# Side-chain swaps in a nanobody against a nuclear transport factor 2 family protein

Target, a nuclear transport factor 2 family protein from Alphaproteobacteria: MLIYTEMEAAMRTDDADRYAALLAENFEYVRHKSQDTIGREAMRNLLTKVWRPGNRTIEDLRCLYENDDILVVHTTLSFASGSREGAMIVHHKRDGLIVRAESGVSDLSDGARPGSVPQRIPTHSAAPGSGPIPHETSI

Starting nanobody (VHH): QVQLVESGGGLVQSGDSLRLSCTASGRTDYIEVTGWYRQAPGKRRELVADIFSNGVLEYADSVKGRFTISRDNTKDTVYLQMNSLKPEDTAVYYCNAAMDSDMREYWGKGTQVTVSS

Modelled complex:
């Protein structure tokens, strides 16, 4: 079952409850920096805090691949704070619901917006051979 | 990565004021929202007030006009000024900081506010 269209709608309207409806009861989001996971209810509560109209802007949002088992999304986000990030998020699905998500994020906010790159690229969880990597973002 | 330390709680009488402080340390530059939550005995934790990095403020209806949230970026400190306190404001008050990156949030240990009638 394909779910990207519903996920996109939730993301573009800052609708944390609509996004959470795509998550299985046993959902886990992998938090790499904390080396733990958070579940469906914690994700919904966190998104409710940070997904507010005027706080974030989607600069890019694309489905890179989807089948019955996985959904891969790329997004570039900017925030009212001035931070920017790009993310690639892999969602593992079961029975049309997301059971696990994990992401790679590049922080784009070290330069002036848009497109500035500092003389020294900050150390992040960067893919080899990439430019600045989007800061990790939640879905 | 981010540590939050609350201070300023105490025992006061109805009608009194208190100011709570929440000082953040660590990687504070990615915090997108800092807020105060409270939990009274037997109740769920509820939002009291928050302040976004762009200066937008949010208040629970029960505290509007009595409480004020503010920020001093030079000290990485968020304040909650609580005026005209009522016994129903009695709770443990928690500082929370949240950021979209890696779905991060942090909680302080809490500070007790007790308002006697």
């Amino acid at each position: 079952m394909l779910i990207y269209t519903e996920m996109e709608a939730a993301m573009r309207t800052d609708d944390a409850d609509r996004y959470a409806a795509l998550l299985a009861e046993n959902f886990e989001y992998v938090r790499h920096k904390s080396q733990d996971t958070i579940g469906r209810e914690a994700m919904r509560n966190l998104l409710t805090k940070v997904w507010r109209p005027g706080n974030r802007t989607i600069e890019d949002l694309r489905c890179l691949y989807e089948n019955d088992d996985i959904l891969v999304v790329h997004t570039t986000l900017s925030f009212a704070s001035g931070s920017r990030e790009g993310a690639m998020i892999v969602h593992h699905k079961r029975d049309g619901l997301i059971v696990r998500a994990e992401s790679g994020v590049s922080d784009l906010s070290d330069g002036a917006r848009p497109g500035s790159v500092p003389q020294r690229i900050p150390t992040h969880s960067a893919a080899p051979g990439s430019g600045p990597i989007p800061h990790e973002t939640s879905i | 990565q981010v540590q939050l330390v609350e201070s300023g709680g105490g025992l006061v009488q109805s009608g009194d004021s208190l100011r709570l402080s929440c000082t953040a340390s660590g990687r504070t530059d990615y915090i997108e929202v800092t807020g105060w939550y409270r939990q009274a005995p037997g109740k769920r934790r509820e939002l009291v007030a928050d302040i976004f990095s762009n200066g937008v403020l949010e208040y629970a209806d029960s505290v509007k006009g009595r409480f004020t949230i503010s920020r001093d970026n030079t000290k990485d400190t968020v304040y909650l000024q609580m005026n005209s306190l009522k016994p129903e404001d009695t709770a443990v008050y928690y500082c929370n900081a949240a950021m979209d990156s890696d779905m991060r949030e942090y909680w302080g240990k809490g500070t007790q506010v007790t308002v006697s009638s």

The site combined a helical stretch of the target (Met43 to Val50), the loop after it (Trp51 to Asn55), and strands bearing Tyr29, Arg31, Phe79, Glu85 and Asp107. At the start, the binder's CDR1 lay by Phe79 and Asp107, CDR2 by Arg52 and Asn55, and CDR3 along the helix and Arg31. Residues are numbered sequentially along each chain, not by an antibody scheme.

All structures and changes in binding described here were computed, and none was measured. Each round was compared with the parent, the best design up to that point.

## Round 1: phenylalanine in place of Met103

Phenylalanine in place of Met103, in CDR3, was predicted to stabilize the complex and was carried forward. Like methionine, it packed against the target's Tyr29, Met43, Leu46 and Leu47, with a backbone hydrogen bond to Arg31. A rigid ring may have filled this hydrophobic patch better. CDR1 also gained contacts: the binder's Arg27 paired with Asp107, and the backbone of its Asp29 bonded to Ser81 and Ser83.

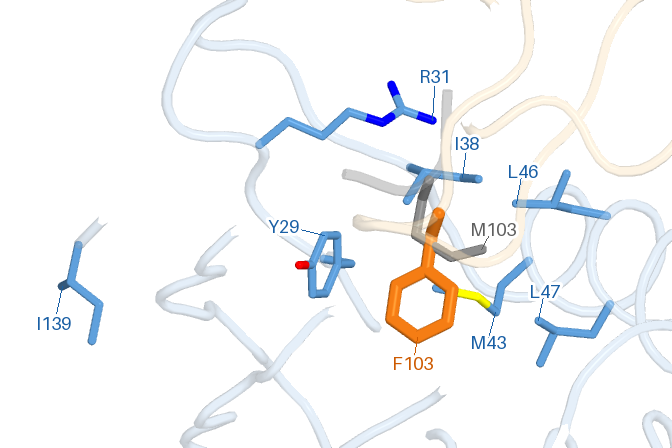
Phenylalanine (orange) in place of Met103 (gray), with target residues in blue, including Tyr29, Met43, Leu46 and Leu47. These views use one predicted model apiece and draw its polar contacts as dashes; the text goes by what most predictions agree on, which may be fewer bonds.

## Round 2: arginine in place of Tyr30

Arginine in place of Tyr30, in CDR1, was predicted to destabilize the complex, so the parent stayed. Tyrosine had rested on the target's Phe79, Ser83, Glu85 and Asp107, hydrogen-bonding to Asp107 and the Arg84 backbone. Arginine only grazed Ile133, and the binder shifted. Despite the acidic residues nearby, a positive charge apparently could not substitute for the ring and its hydroxyl.

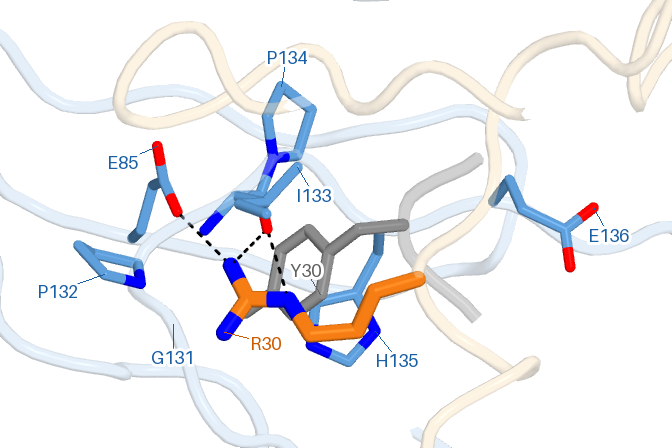
Arginine in place of Tyr30, with the target's Glu85, Ile133 and His135.

## Round 3: glutamate in place of Asp100, histidine in place of Ser101

Glutamate in place of Asp100 and histidine in place of Ser101 together gave a predicted stabilization, and both CDR3 swaps were kept. Glutamate preserved the hydrogen bond to the target's Trp51 and the salt bridge to Arg56, while its longer chain added packing on both and on Phe79. Histidine bonded to Glu85, as serine had. The extra packing may have helped, but neither swap was tested alone.

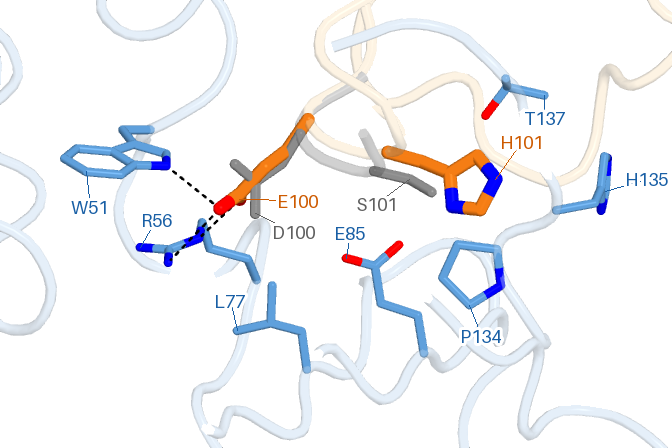
Glutamate in place of Asp100 and histidine in place of Ser101, with the target's Trp51, Arg56, Leu77 and Glu85.

## Round 4: aspartate in place of Asn96 and His101

With aspartate in place of both Asn96 and His101 in CDR3, the complex was predicted to be strongly destabilized, and the pair was dropped. Position 96 traded its hydrogen bond to the target's Lys49 for a salt bridge. Position 101 left Glu85 and paired with Lys33. The binder moved, its Glu100 came close to the like-charged Glu85, and CDR1 lost contacts. Repulsion from Glu85 was a plausible cause, though the two swaps could not be separated.

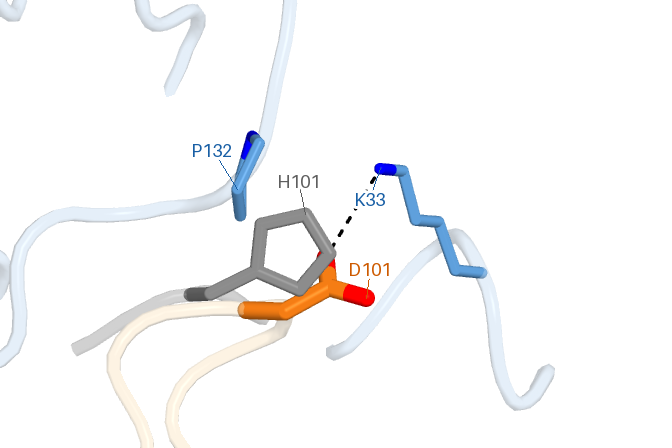
Aspartate in place of His101, with the target's Lys33 and Pro132 and the old binder laid onto the new pose.

## Round 5: tryptophan in place of Tyr30, leucine in place of Asn54

Destabilization was predicted for tryptophan in place of Tyr30 combined with leucine in place of Asn54, and neither was kept. Tryptophan spread over the target's Phe79, Ser83, Arg84, Glu85 and Asp107 but lacked tyrosine's bond to the Arg84 backbone. In CDR2, leucine lay against Gly54, Asn55 and Ala80, giving up asparagine's bonds to the backbone of Pro53 and Gly54. Broader packing seemingly did not repay the lost polar contacts.

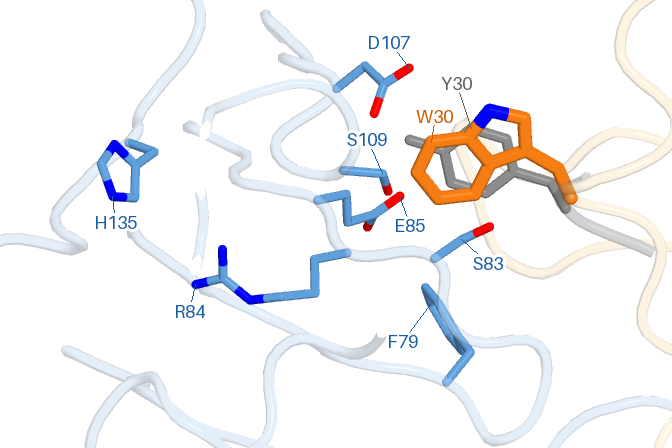
Tryptophan in place of Tyr30, with the target's Phe79, Ser83, Arg84, Glu85 and Asp107.

## Round 6: glycine in place of Glu58

Glycine in place of Glu58, in CDR2, left predicted stability about the same, and the parent was retained. The salt bridge to the target's Arg52 disappeared, and glycine made no lasting contact. That ion pair evidently contributed little, as is common when water competes for the charges.

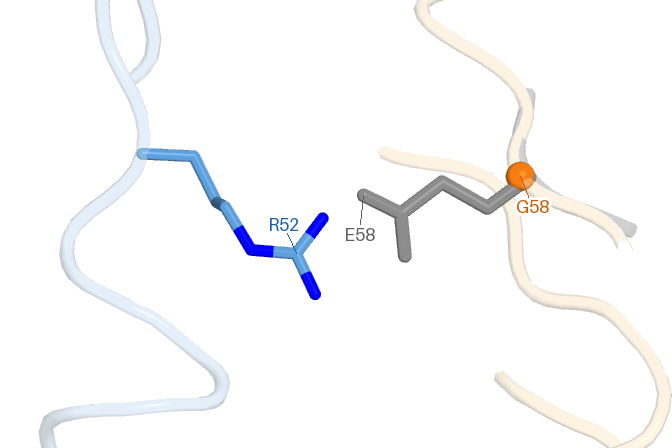
Glycine in place of Glu58, with the target's Arg52.

## Round 7: methionine in place of Tyr30, phenylalanine in place of Asn54

Methionine in place of Tyr30, with phenylalanine in place of Asn54, was predicted to destabilize the complex and was set aside. Methionine touched the target's Ser83 and Asp107, but lost Phe79 and the bond to Arg84. Phenylalanine met Asn55 and Ala80 without asparagine's hydrogen bonds. As in round 5, polar groups had gone from both positions, so the cost could not be assigned to either.

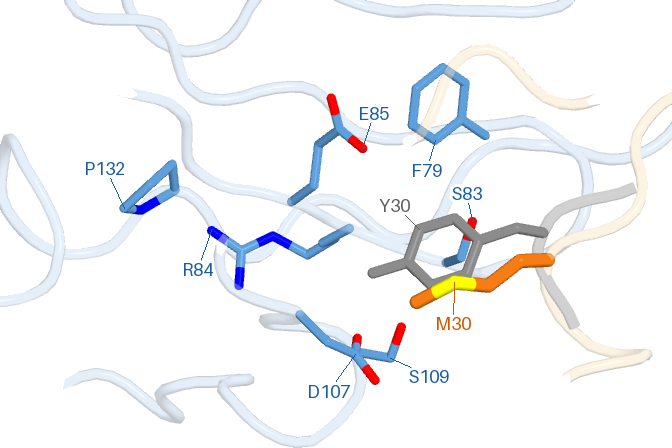
Methionine in place of Tyr30, with the target's Phe79, Ser83, Arg84 and Asp107.

## Round 8: valine in place of Asp29

Valine in place of the binder's Asp29, in CDR1, made little difference to predicted stability and was not adopted. Aspartate had bonded through its backbone to the target's Ser81 and Ser83, with its charge near Asp107. Valine hardly reached the serines, the binder shifted, and its Tyr30 lost contact with Phe79 and Arg84. Relief of charge repulsion may have offset these losses.

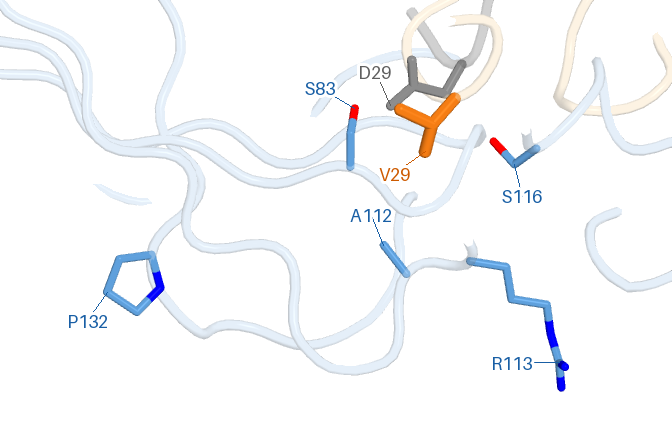
Valine in place of Asp29, with the target's Ser83, Ala112 and Arg113.

## Round 9: leucine in place of Arg104

The complex was predicted to be about as stable with leucine in place of Arg104, so CDR3 kept its arginine. That side chain had bonded to the target's Ser34 and packed on Arg31, bringing two positive charges together. Leucine only brushed these residues and Leu46. The lost attraction and lost repulsion perhaps cancelled.

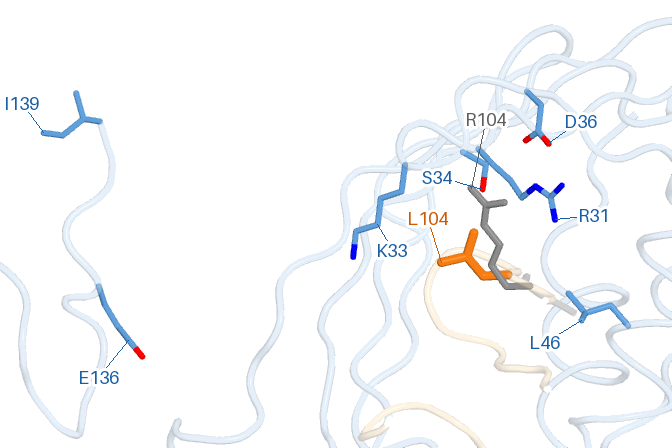
Leucine in place of Arg104, with the target's Arg31, Ser34 and Leu46.

## Round 10: methionine in place of Asp29

Methionine in place of the binder's Asp29 was predicted neither to stabilize nor to destabilize the complex appreciably, and the parent stood. Like valine, it removed the charge near the target's Asp107 and kept only faint contact with Ser81 and Ser83. The binder's Tyr30 again lost Phe79 and Arg84, suggesting that those contacts alone did not account for tyrosine's value.

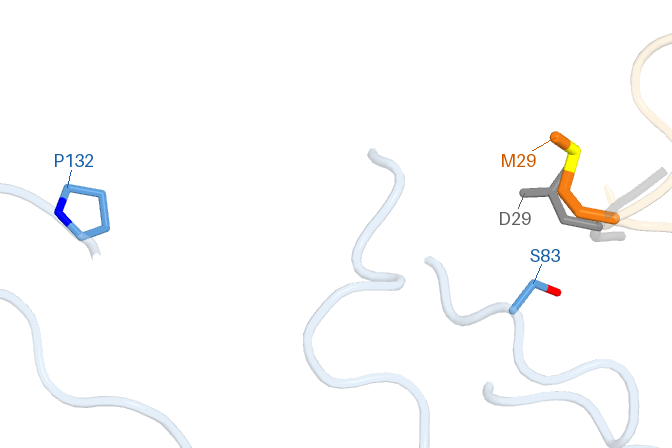
Methionine in place of Asp29, with the target's Ser83 and Pro132.

## Round 11: aspartate in place of Glu58, leucine in place of Phe103

Aspartate in place of Glu58 plus leucine in place of Phe103 produced no clear change in predicted stability, and neither went forward. The shorter acid still paired with the target's Arg52. Leucine held on to Tyr29, Met43, Leu46 and the Arg31 backbone bond, exchanging Leu47 for Ile38. The patch therefore seemed not to require an aromatic ring, although leucine was only tested in this pair.

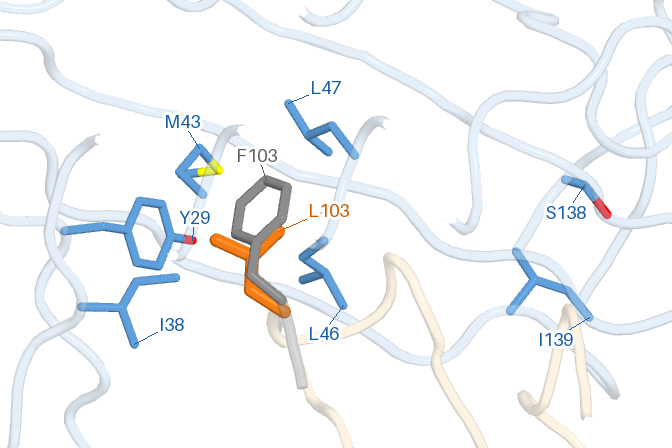
Leucine in place of Phe103, with the target's Tyr29, Ile38, Met43, Leu46 and Leu47.

## Round 12: isoleucine in place of Val33

Isoleucine in place of Val33, in CDR1, was neutral for predicted stability, and valine remained. Both side chains made only glancing contact with the target's Lys49 and Val50, so the extra carbon appeared to find nothing more to pack against.

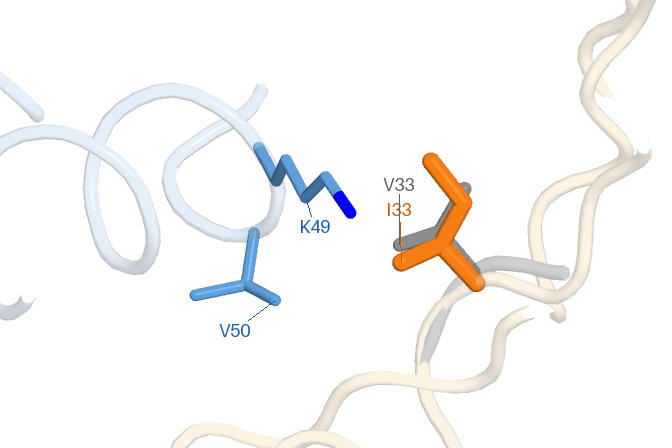
Isoleucine in place of Val33, with the target's Lys49 and Val50.

## Round 13: tyrosine in place of His101

Tyrosine in place of His101 was predicted to destabilize the complex, leaving the parent unchanged. The larger ring packed on the target's Glu85, Val105 and His135 but lost the hydrogen bond to Glu85, and the binder's Tyr30 came off Phe79. Serine and histidine had both made that bond, while aspartate and tyrosine had not, which pointed to a preference for a well-placed donor.

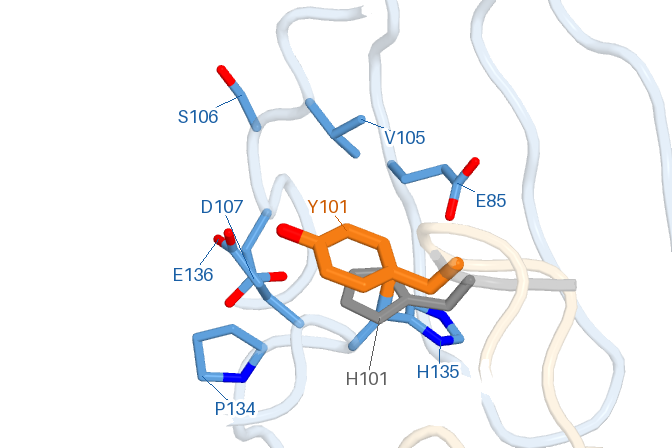
Tyrosine in place of His101, with the target's Glu85, Val105 and His135.

## Round 14: glutamine in place of Glu32

Glutamine in place of Glu32, in CDR1, was predicted to stabilize the complex, and this design became the parent. Glutamine kept the packing on the target's Val50 and Phe79, added a hydrogen bond to the Val50 backbone, and bonded to Asn55 through its own backbone. An amide can donate to a carbonyl where a carboxylate cannot, and it probably cost less to bury between hydrophobic residues.

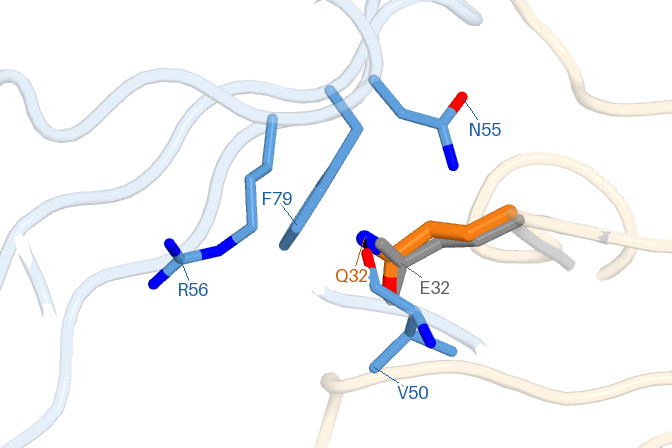
Glutamine in place of Glu32, with the target's Val50, Asn55 and Phe79.

## Round 15: tyrosine in place of Glu58

A large destabilization was predicted for tyrosine in place of Glu58, and the swap was discarded. The ring packed on the target's Arg52, whose salt bridge passed to the binder's Asp50. The binder shifted, and CDR1 lost its links to Asp107, Ser81 and Ser83. Since glycine had been tolerated, the likelier cause was added bulk displacing the binder, rather than loss of the charge.

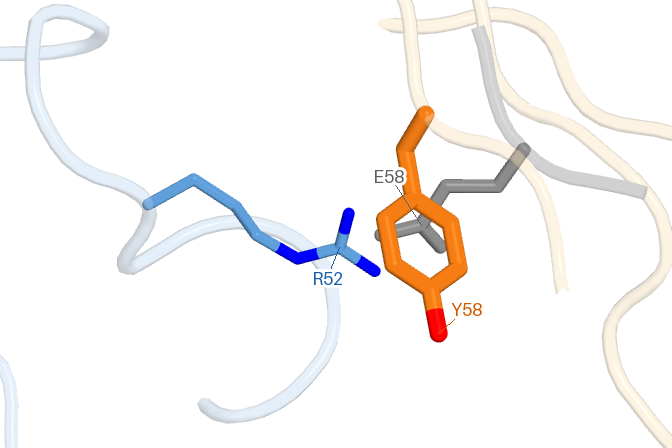
Tyrosine in place of Glu58, with the target's Arg52.

## The final design

The best design came from round 14 and carried Gln32, Glu100, His101 and Phe103. Its complex was predicted to be far more stable than the starting one, with a confidently modelled interface.

Final nanobody: QVQLVESGGGLVQSGDSLRLSCTASGRTDYIQVTGWYRQAPGKRRELVADIFSNGVLEYADSVKGRFTISRDNTKDTVYLQMNSLKPEDTAVYYCNAAMEHDFREYWGKGTQVTVSS

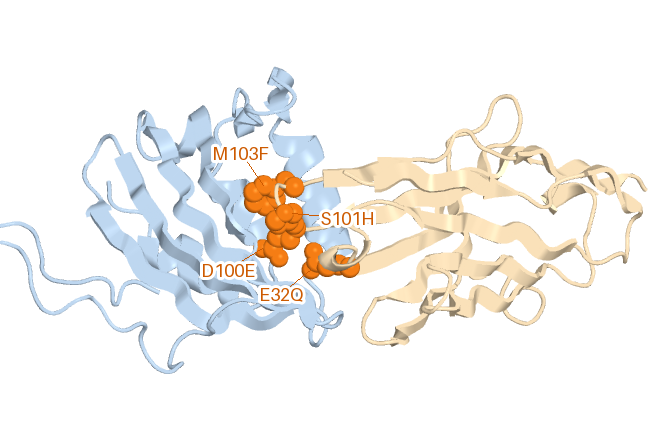
The whole final complex, with the target in pale blue, the binder in pale orange and the side chains that differ from the start as orange spheres.

## What the predictions favored at this site

In CDR3, the predictions favored a bulky hydrophobic residue at 103 against the target's Tyr29, Met43, Leu46 and Leu47: phenylalanine over methionine, with leucine a possible alternative. They also favored, as a pair, glutamate at 100 reaching Trp51 and Arg56, and histidine at 101 bonding to Glu85.

In CDR1, they favored tyrosine at 30, against the target's Phe79 and Ser83 to Glu85, and a neutral amide at 32 beside Val50. Asparagine at 54 suited the target's loop backbone, though it was never replaced alone. The binder's Tyr37, Asn96 and Glu105 surrounded Lys49 with polar contacts, but their individual worth was not established. Positions 29, 33 and 104 tolerated the hydrophobic swaps tried, without predicted gain.

The predictions argued against arginine at 30, a large ring at 58 or 101, aspartates at 96 and 101 together, and replacing both Tyr30 and Asn54 with hydrophobic side chains. New salt bridges or wider packing did not make up for disturbing the hydrogen bonds and pose that held the interface together.